# Designing a nanobody against a Bacteroidota ATP-binding protein

The target is an ATP-binding protein from Bacteroidota, possibly a single domain of it.

Target sequence: MNYSYKIPCRKEKLRDIRGFVKEVLNKHSISEIDVSTLVLAIDEVCANLIIHGHGCNPKDSIELEIKVAGDLRVEFNIIDSVDMFDISAYKEPKIEDVVRKQRKGGIGLILVKRIMDDIQIIKESKKNICRLTKKVELR

Starting nanobody, numbered sequentially: QVQLQESGGGLVQAGGSLRLSCAASGSTSNIKVMGWYRQAPGKQRELVAVIVNRYTVYADSVKGRFTISRDNAKNTVYLQMDSLRPEDTAVYYCNAYPEGSLYDGYWGQGTQVTVSS

Backbone model:
């Protein structure tokens, strides 16, 4: 089953992304722990794109696709027309870098890397896709 | 509307141990992420450890010496600090984040940890 939601790049729209992720995952009876953990991971990536990638420009937009496979694999595709930084190559920063990046969301990106089973950046003609995959448990 | 109360700080000799506690009270139902930061005099506040569900992250400087844990029934986070060094001397701050966001967090008042040579 495939689901899609497109939002303008405004911080207040992150609540809509969180609601969309919750709704989709709950529809598929995914465990409460996996739902809450994935909501946090997807919120962090979207917040980084909106704040650092688009500078909160409401004329820009991002799209989130969710694919739920029958083998309990959930695939998130965050689709954006600007260059994405490579989350899959993200390294744990030194302690000073962690403090500075915590003010910019850097601690949350470390958490995303720990949460997800796989993170890929896929570049296509005029868009970039951040693909995040996790195998989940049913409730 | 969340209050965080830290405890367990104090003076300890190098090589010693301390256990910090932080209890969350108030509107705690949406708190999913808890953690510890520290600030030494003249330095910026830095991450020590963070926990969400079964996932933990530690600063490199404390890996293998510090352990974060959480009692979800009590909304309390702990930091077990072993093999303490003088450079661990700092004010330690508890923080907590509501569901789905690392930008709208709550902070405690801090507890002093002093490690003597």
């Amino acid at each position: 089953m495939n689901y899609s939601y497109k939002i303008p790049c405004r911080k207040e729209k992150l609540r809509d992304i969180r609601g969309f992720v919750k709704e989709v995952l709950n529809k598929h009876s995914i465990s409460e722990i996996d739902v809450s953990t994935l909501v946090l991971a997807i919120d962090e990536v979207c917040a980084n794109l909106i704040i650092h990638g688009h500078g909160c420009n409401p004329k820009d937009s991002i799209e989130l696709e969710i694919k739920v496979a029958g083998d309990l694999r959930v695939e998130f595709n965050i689709i954006d027309s600007v260059d994405m930084f490579d989350i899959s190559a993200y390294k744990e920063p030194k302690i000073e870098d962690v403090v500075r990046k915590q003010r910019k969301g850097g601690i949350g990106l470390i958490l995303v890397k720990r949460i997800m089973d796989d993170i890929q950046i896929i570049k296509e003609s005029k868009k970039n896709i951040c693909r995040l995959t996790k195998k989940v448990e049913l409730r | 509307q969340v209050q965080l109360q830290e405890s367990g700080g104090g003076l300890v000799q190098a090589g010693g141990s301390l256990r910090l506690s932080c209890a969350a009270s108030g509107s705690t139902s949406n708190i999913k992420v808890m953690g510890w930061y520290r600030q030494a005099p003249g330095k910026q506040r830095e991450l020590v450890a963070v926990i969400v569900n079964r996932y933990t992250v530690y600063a490199d400087s404390v890996k293998g010496r510090f352990t974060i844990s959480r009692d979800n029934a009590k909304n309390t986070v702990y930091l077990q600090m072993d093999s303490l060094r003088p450079e661990d001397t700092a004010v330690y701050y508890c923080n907590a984040y509501p569901e789905g966001s690392l930008y709208d967090g709550y902070w405690g008042q801090g507890t002093q940890v002093t490690v003597s040579s």

Every structure and outcome here is a computed view of the interface, not an experimental measurement.

## 1. V33→I/Y55→R

The binder's V33, in CDR1, rests on target L40. Its Y55, in CDR2, lies against target T37, R114 and I115 and hydrogen-bonds to K134.

The modelled interaction gets weaker, and the starting design remains the running best. The mutant has no reliable pose. Arginine may be unwelcome beside the target's positive R114 and K134, though the larger isoleucine could also contribute.

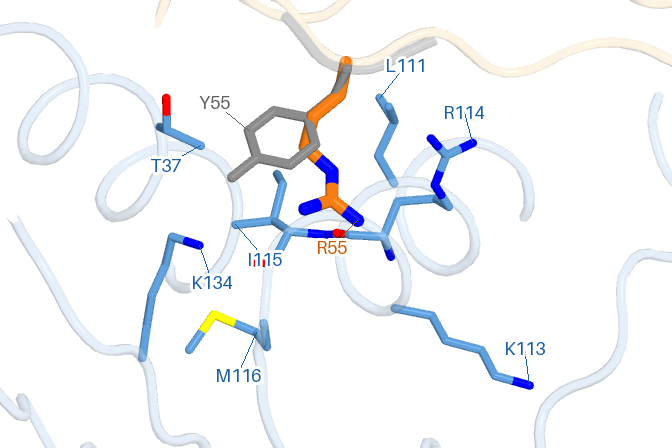
Y55→R, overlaid on the earlier pose near target T37, R114, I115 and K134, with the old side chain gray, the new one orange and target residues blue. These views use one predicted model apiece and draw its polar contacts as dashes; a bond that most other predictions lack is treated as absent in the text.

## 2. L102→R

In CDR3, L102 only grazes target E44, Q102, G108 and L111.

This substitution is predicted to be helpful, and the mutant becomes the running best. The binder shifts, and R102 forms salt bridges with target D43 and E44, plus hydrogen bonds to the backbones of D43 and G105. In this design, pairing a positive charge with two acids probably outweighs the packing lost at binder E46 and Y103.

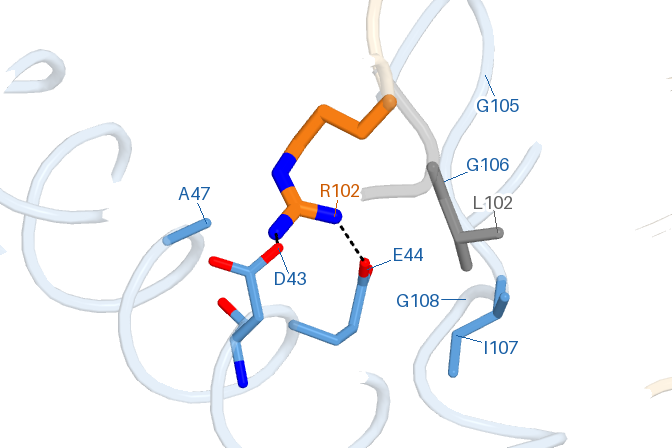
L102→R beside target D43, E44 and G105.

## 3. V57→W/G100→E

V57, in CDR2, nestles against target I110, L111 and R114. G100, in CDR3, lies at the edge of target R18 and D43.

The modelled interaction becomes far weaker, so both substitutions are dropped. No pose is dependable. Tryptophan may overfill the valine's space, or glutamate may restrict the loop and repel D43.

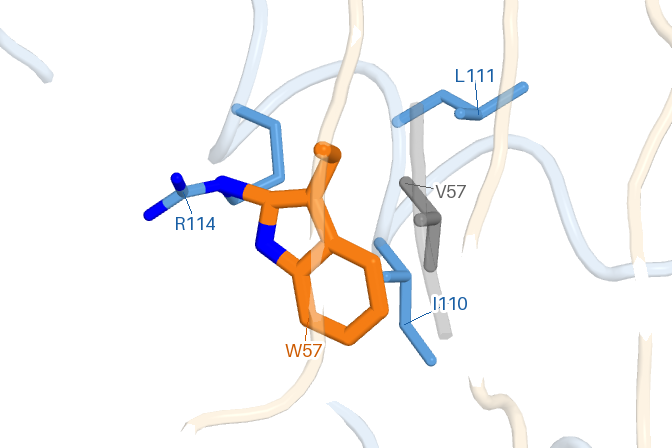
V57→W with target I110, L111 and R114.

## 4. V52→F/Y103→R

The CDR2 residue V52 contacts target L111, while Y103, in CDR3, just brushes target G105.

The pair is predicted to be harmless but brings no gain, and the running best stands. F52 spreads across target T37, L40, L111 and I115, whereas binder R103 only skims target K104 and binder V57 loses L111. The broader packing may be offset by these other changes.

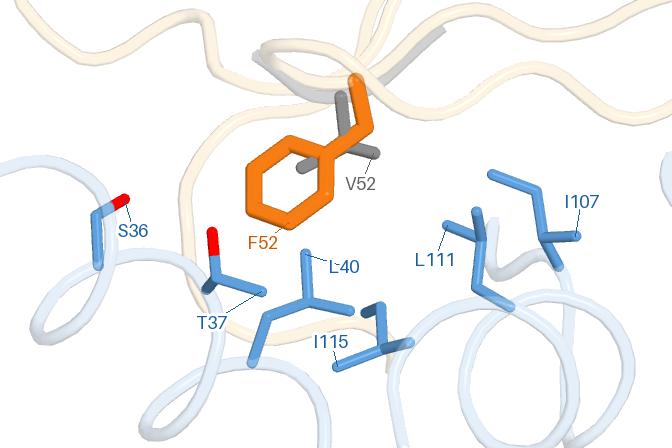
V52→F among target T37, L40, L111 and I115.

## 5. A59→F/Y103→R

A59, in CDR2, has no consistent partner in the running best, and Y103 lies loosely by target G105.

Together the substitutions are predicted to be harmful, and neither is kept. The mutant's placement is uncertain. Because Y103→R was tolerated alongside F52, suspicion leans toward the bulky F59, although the two mutants are not a clean comparison.

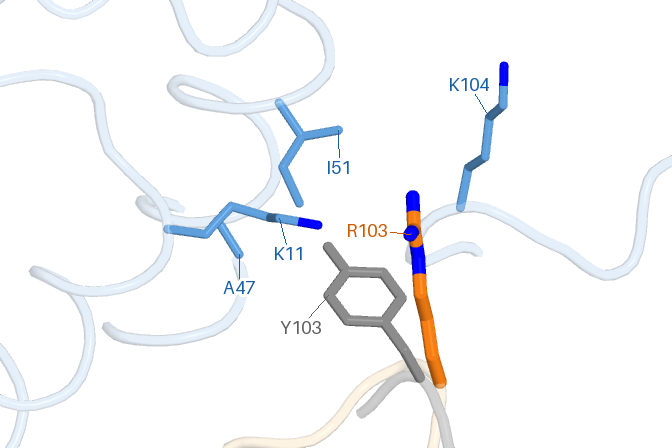
Y103→R with target K11, A47, I51 and K104.

## 6. Y55→H

In the running best, Y55 lies on target T37 and I115 and hydrogen-bonds to K134.

With this single substitution the modelled interaction gets much weaker, and tyrosine stays. No trustworthy pose emerges. Histidine is shorter and more polar, so it probably cannot both cover I115 and reach K134 as the tyrosine ring and hydroxyl do.

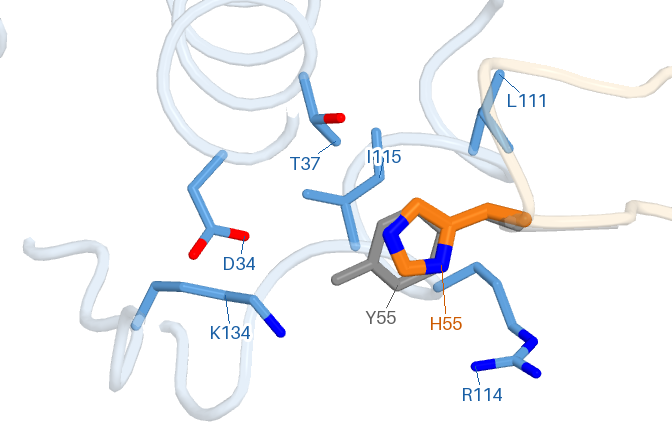
Y55→H, overlaid on the earlier pose near target T37, I115 and K134.

## 7. V52→L/R102→L

V52 touches target L111. R102 holds the salt bridges to target D43 and E44 and a backbone hydrogen bond to G105.

The modelled interaction is essentially unchanged, so the running best keeps V52 and R102. Both new leucines settle on target L40. Their hydrophobic packing may compensate for the lost salt bridges, which suggests that arginine is only one workable choice at position 102.

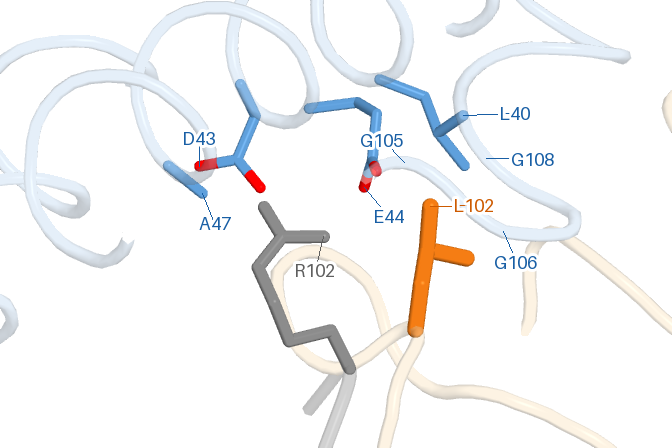
R102→L near target L40, D43 and E44.

## 8. V57→S/Y97→W

V57 sits against target I110, L111 and R114. Y97, in CDR3, lies along target G105, G106 and I107, hydrogen-bonding to the backbones of the last two.

The combination is predicted to be very harmful and is discarded. The mutant finds no convincing pose. Serine offers little to a hydrophobic surface, and tryptophan lacks tyrosine's hydroxyl, so either substitution could be responsible.

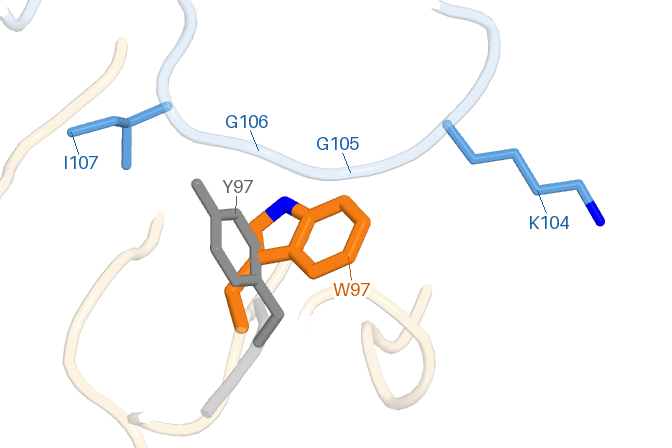
Y97→W, overlaid on the earlier pose beside target G105, G106 and I107.

## 9. V57→I/E99→R

V57 again starts on target I110, L111 and R114. The CDR3 residue E99 contacts target R18 and V39 and forms a salt bridge with K22.

A far weaker modelled interaction leaves the running best in place. The pose is unreliable. Reversing the charge near R18 and K22 is a plausible cause, but even isoleucine's extra carbon at position 57 cannot be ruled out.

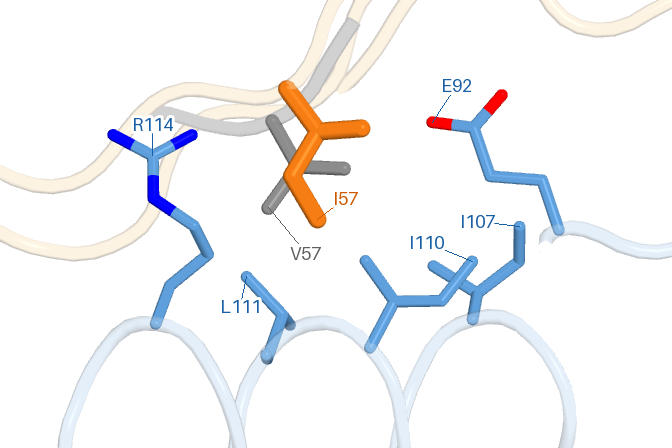
V57→I with target I107, I110, L111 and R114.

## 10. V52→F/N53→H

V52 contacts target L111. Its CDR2 neighbour N53 rests on target I33 and hydrogen-bonds to T37.

The modelled interaction gets stronger, and this mutant, which retains R102, becomes the running best. F52 covers target T37, L40, L111 and I115, while H53 stays on I33 and hydrogen-bonds to S36 instead of T37. Binder V50 also gains target I107. The two rings probably fit this helical surface more fully, but F52 brought no net gain in mutant 4, so the credit belongs to the pair.

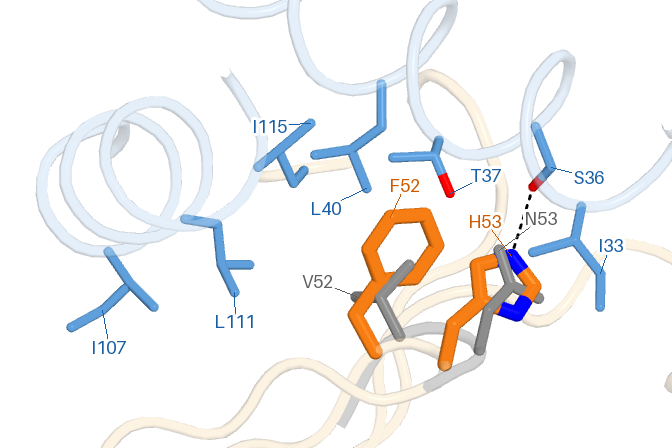
V52→F/N53→H against target I33, S36, T37, L40, L111 and I115.

## 11. Y55→L/T56→I

Y55 contacts target T37, R114 and I115 and hydrogen-bonds to K134. Next to it in CDR2, T56 hydrogen-bonds through its backbone to target R114.

These substitutions are predicted to be harmful and are not carried forward. L55 keeps R114 and I115 but loses T37 and K134. I56 scarcely reaches R114, and binder F52 loses I115. Hydrophobic side chains alone seem a poor replacement for this mixture of packing and hydrogen bonds.

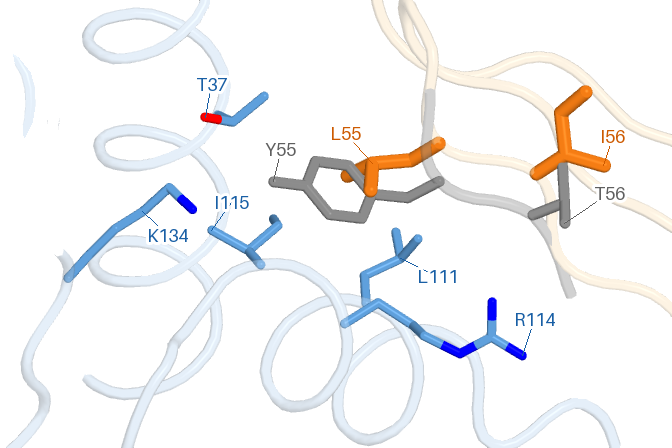
Y55→L/T56→I near target T37, R114, I115 and K134.

## 12. G100→E/D104→E

Both positions are in CDR3. G100 makes only glancing contact with target R18 and D43, as does D104 with target K104.

The modelled interaction weakens sharply, and the running best is retained. The binder shifts, with E100 just brushing R18 and E104 just brushing K104. These contacts do not explain so large a loss. Mutant 3 also carried G100→E, hinting that the loop needs glycine's flexibility, though that substitution is never tested alone.

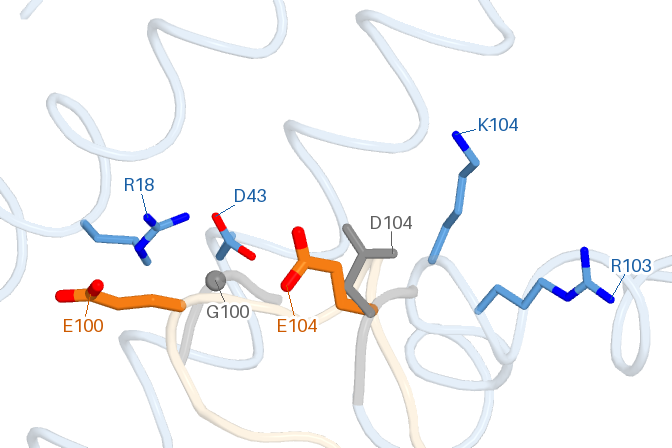
G100→E/D104→E with target R18, D43, R103 and K104.

## 13. K32→G/R102→L

K32, in CDR1, grazes target S36. R102 forms salt bridges with target D43 and E44 and touches A47, but it also lies near the like-charged R18.

The pair is predicted to be helpful, making this mutant the running best, with F52 and H53 retained. G32 has no consistent contact, and L102 lightly touches target L40, E44, I107 and G108. As the binder shifts, its E99 exchanges the salt bridge with target K22 for a hydrogen bond to S36. Removing two long, positive side chains may let the binder seat better, though the contacts offer no clear explanation.

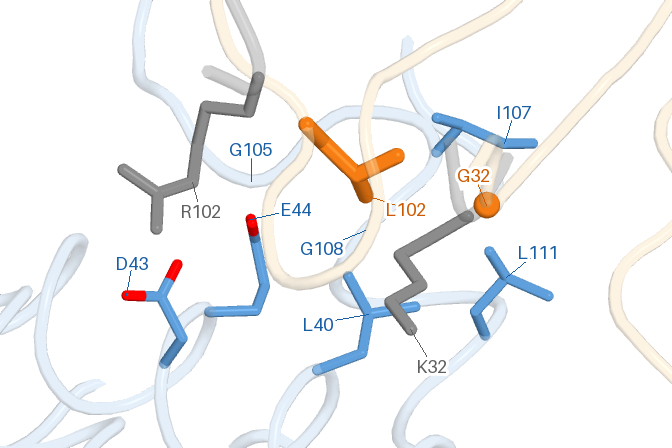
K32→G/R102→L with target L40, E44, I107 and G108.

## 14. F52→Y/Y58→S

F52 lies on target T37, L40 and I115. Y58, in CDR2, is at the fringe of target E92.

The modelled interaction gets weaker, so F52 and Y58 stay. Y52 preserves the ring's packing and adds a hydrogen bond to the backbone of target S36, but binder H53 loses both its packing and its hydrogen bond there. S58 only skims target I95. The new hydroxyl may displace H53, although removing the ring at position 58 could matter too.

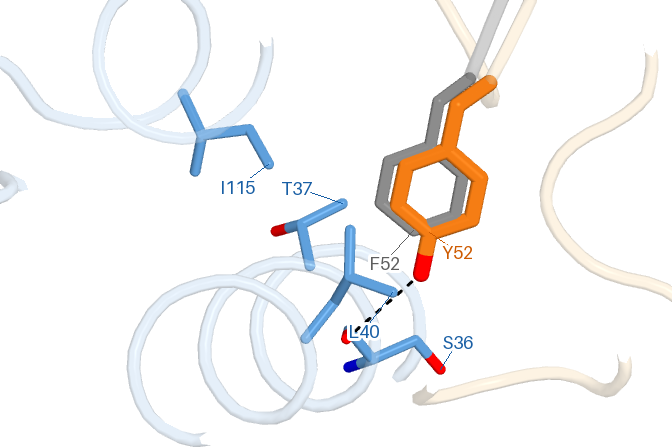
F52→Y with target S36, T37, L40 and I115.

## 15. V33→T/L102→V

V33 makes light contact with target L40 and L111, and L102 with target L40, E44, I107 and G108.

Although both substitutions are modest, they are predicted to be very harmful and are rejected. No credible pose remains. A polar threonine and a shorter valine may both cover the area around L40 less well, but the faint original contacts hardly account for the size of the effect.

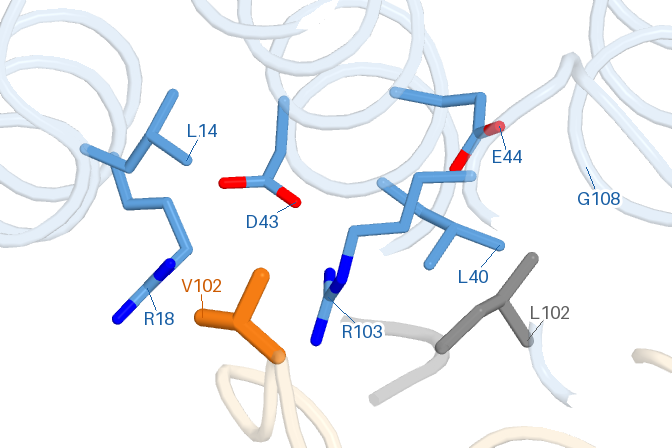
L102→V, overlaid on the earlier pose near target L40, D43, E44 and G108.

## 16. S101→M/Y103→R

In CDR3, S101 only brushes target R18, L40 and D43. Y103 rests on target L14 and hydrogen-bonds to D43.

The modelled interaction strengthens, and the mutant takes over as the running best. M101 lies against target R18, presumably along the nonpolar part of its side chain. Binder R103 forms a salt bridge with D43, despite the nearby positive R18. Y103→R gave no gain in mutants 4 and 5, where position 103 started far less engaged, so its value may depend on the loop's placement or on M101.

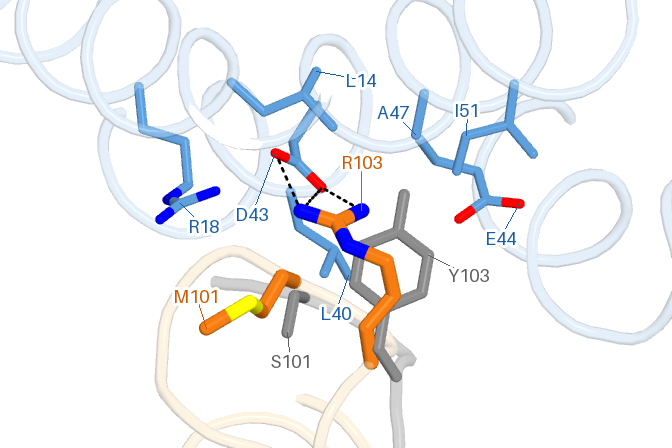
S101→M/Y103→R beside target L14, R18 and D43.

## 17. A59→F/L102→W

A59 now contacts target I95, and L102 rests on target L40.

The predicted effect is harmful, and the running best is unchanged. F59 still touches I95, while W102 reaches target L14, D43, E44, A47 and I51 and hydrogen-bonds to D43. The binder shifts, however, and its F52 loses target I115 while its E99 loses the hydrogen bond to S36. The added bulk seems to gain contacts at the expense of the existing fit, though either ring could be the cause.

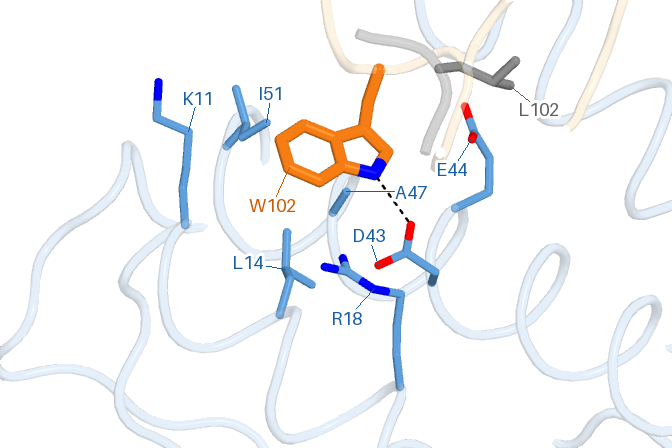
L102→W, with the earlier binder overlaid on the new pose, near target L14, D43, E44, A47 and I51.

## 18. V50→T/L102→D

V50, in CDR2, lies against target I107, and L102 against target L40.

The modelled interaction is much weaker, and neither substitution is kept. T50 still touches I107, but D102 has no stable partner. In the shifted pose, binder F52, H53 and M101 lose their packing on target I115, S36 and R18, respectively. Repulsion between aspartate and the target's D43 and E44 is a likely reason, although the more polar T50 may contribute.

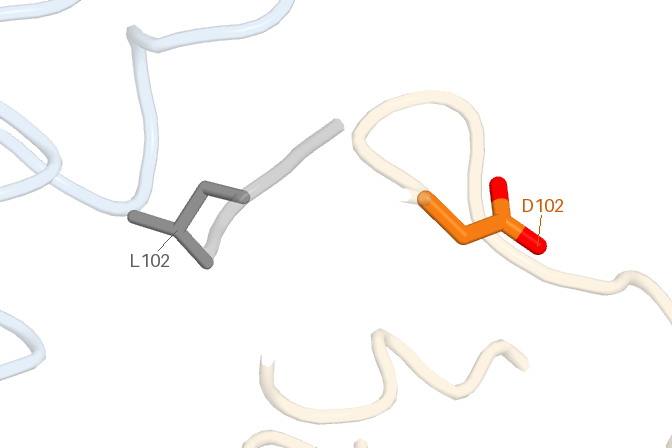
L102→D, with the earlier binder overlaid on the new pose and no target residue close enough to draw.

## What the predictions favor

Mutant 16 is the best design overall, with a confidently predicted interface and a far stronger modelled interaction than the starting nanobody. It carries K32→G/V52→F/N53→H/S101→M/Y103→R, and position 102 is back to leucine.

Final sequence: QVQLQESGGGLVQAGGSLRLSCAASGSTSNIGVMGWYRQAPGKQRELVAVIFHRYTVYADSVKGRFTISRDNAKNTVYLQMDSLRPEDTAVYYCNAYPEGMLRDGYWGQGTQVTVSS

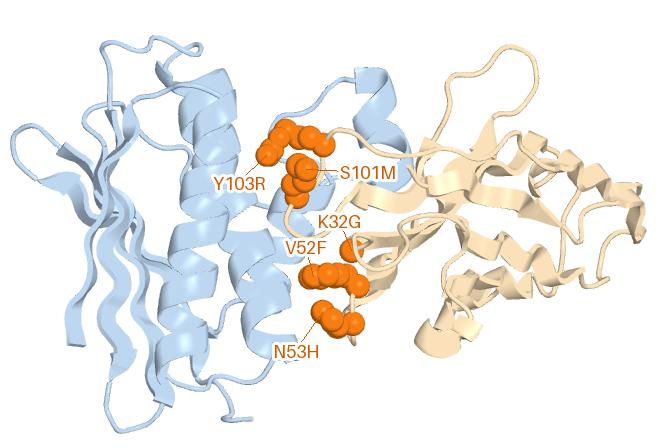
The final complex, with the target pale blue, the binder pale orange and side chains that differ from the start as orange spheres.

The predictions favor a binder whose CDR2 carries much of the interface. F52 supplies a nonpolar ring for target T37, L40 and I115, and H53 a polar ring that rests on I33 and hydrogen-bonds to S36. Y55, the position with the most direct support, combines packing on target R114 and I115 with a hydrogen bond to K134, while the backbone of T56 holds R114. Compact hydrophobic side chains at binder L47, V50, V57 and A59 cover the patch formed by target I95, I107 and I110.

In CDR3, the favored arrangement has E99 hydrogen-bonding to target S36, M101 against R18 and L102 on L40. Target D43 is well served by an arginine, from binder position 103 in the final design or 102 earlier, although that salt bridge is not essential.

The predictions disfavor replacing binder Y55 and, less certainly because the substitutions came in pairs, changing V33, V57 or Y97. The same caution applies to a large ring at 59, a positive charge at 99 and an acid at 100 or 102. Extra contacts are best avoided when they cost the binder its existing hold on target S36 and I115.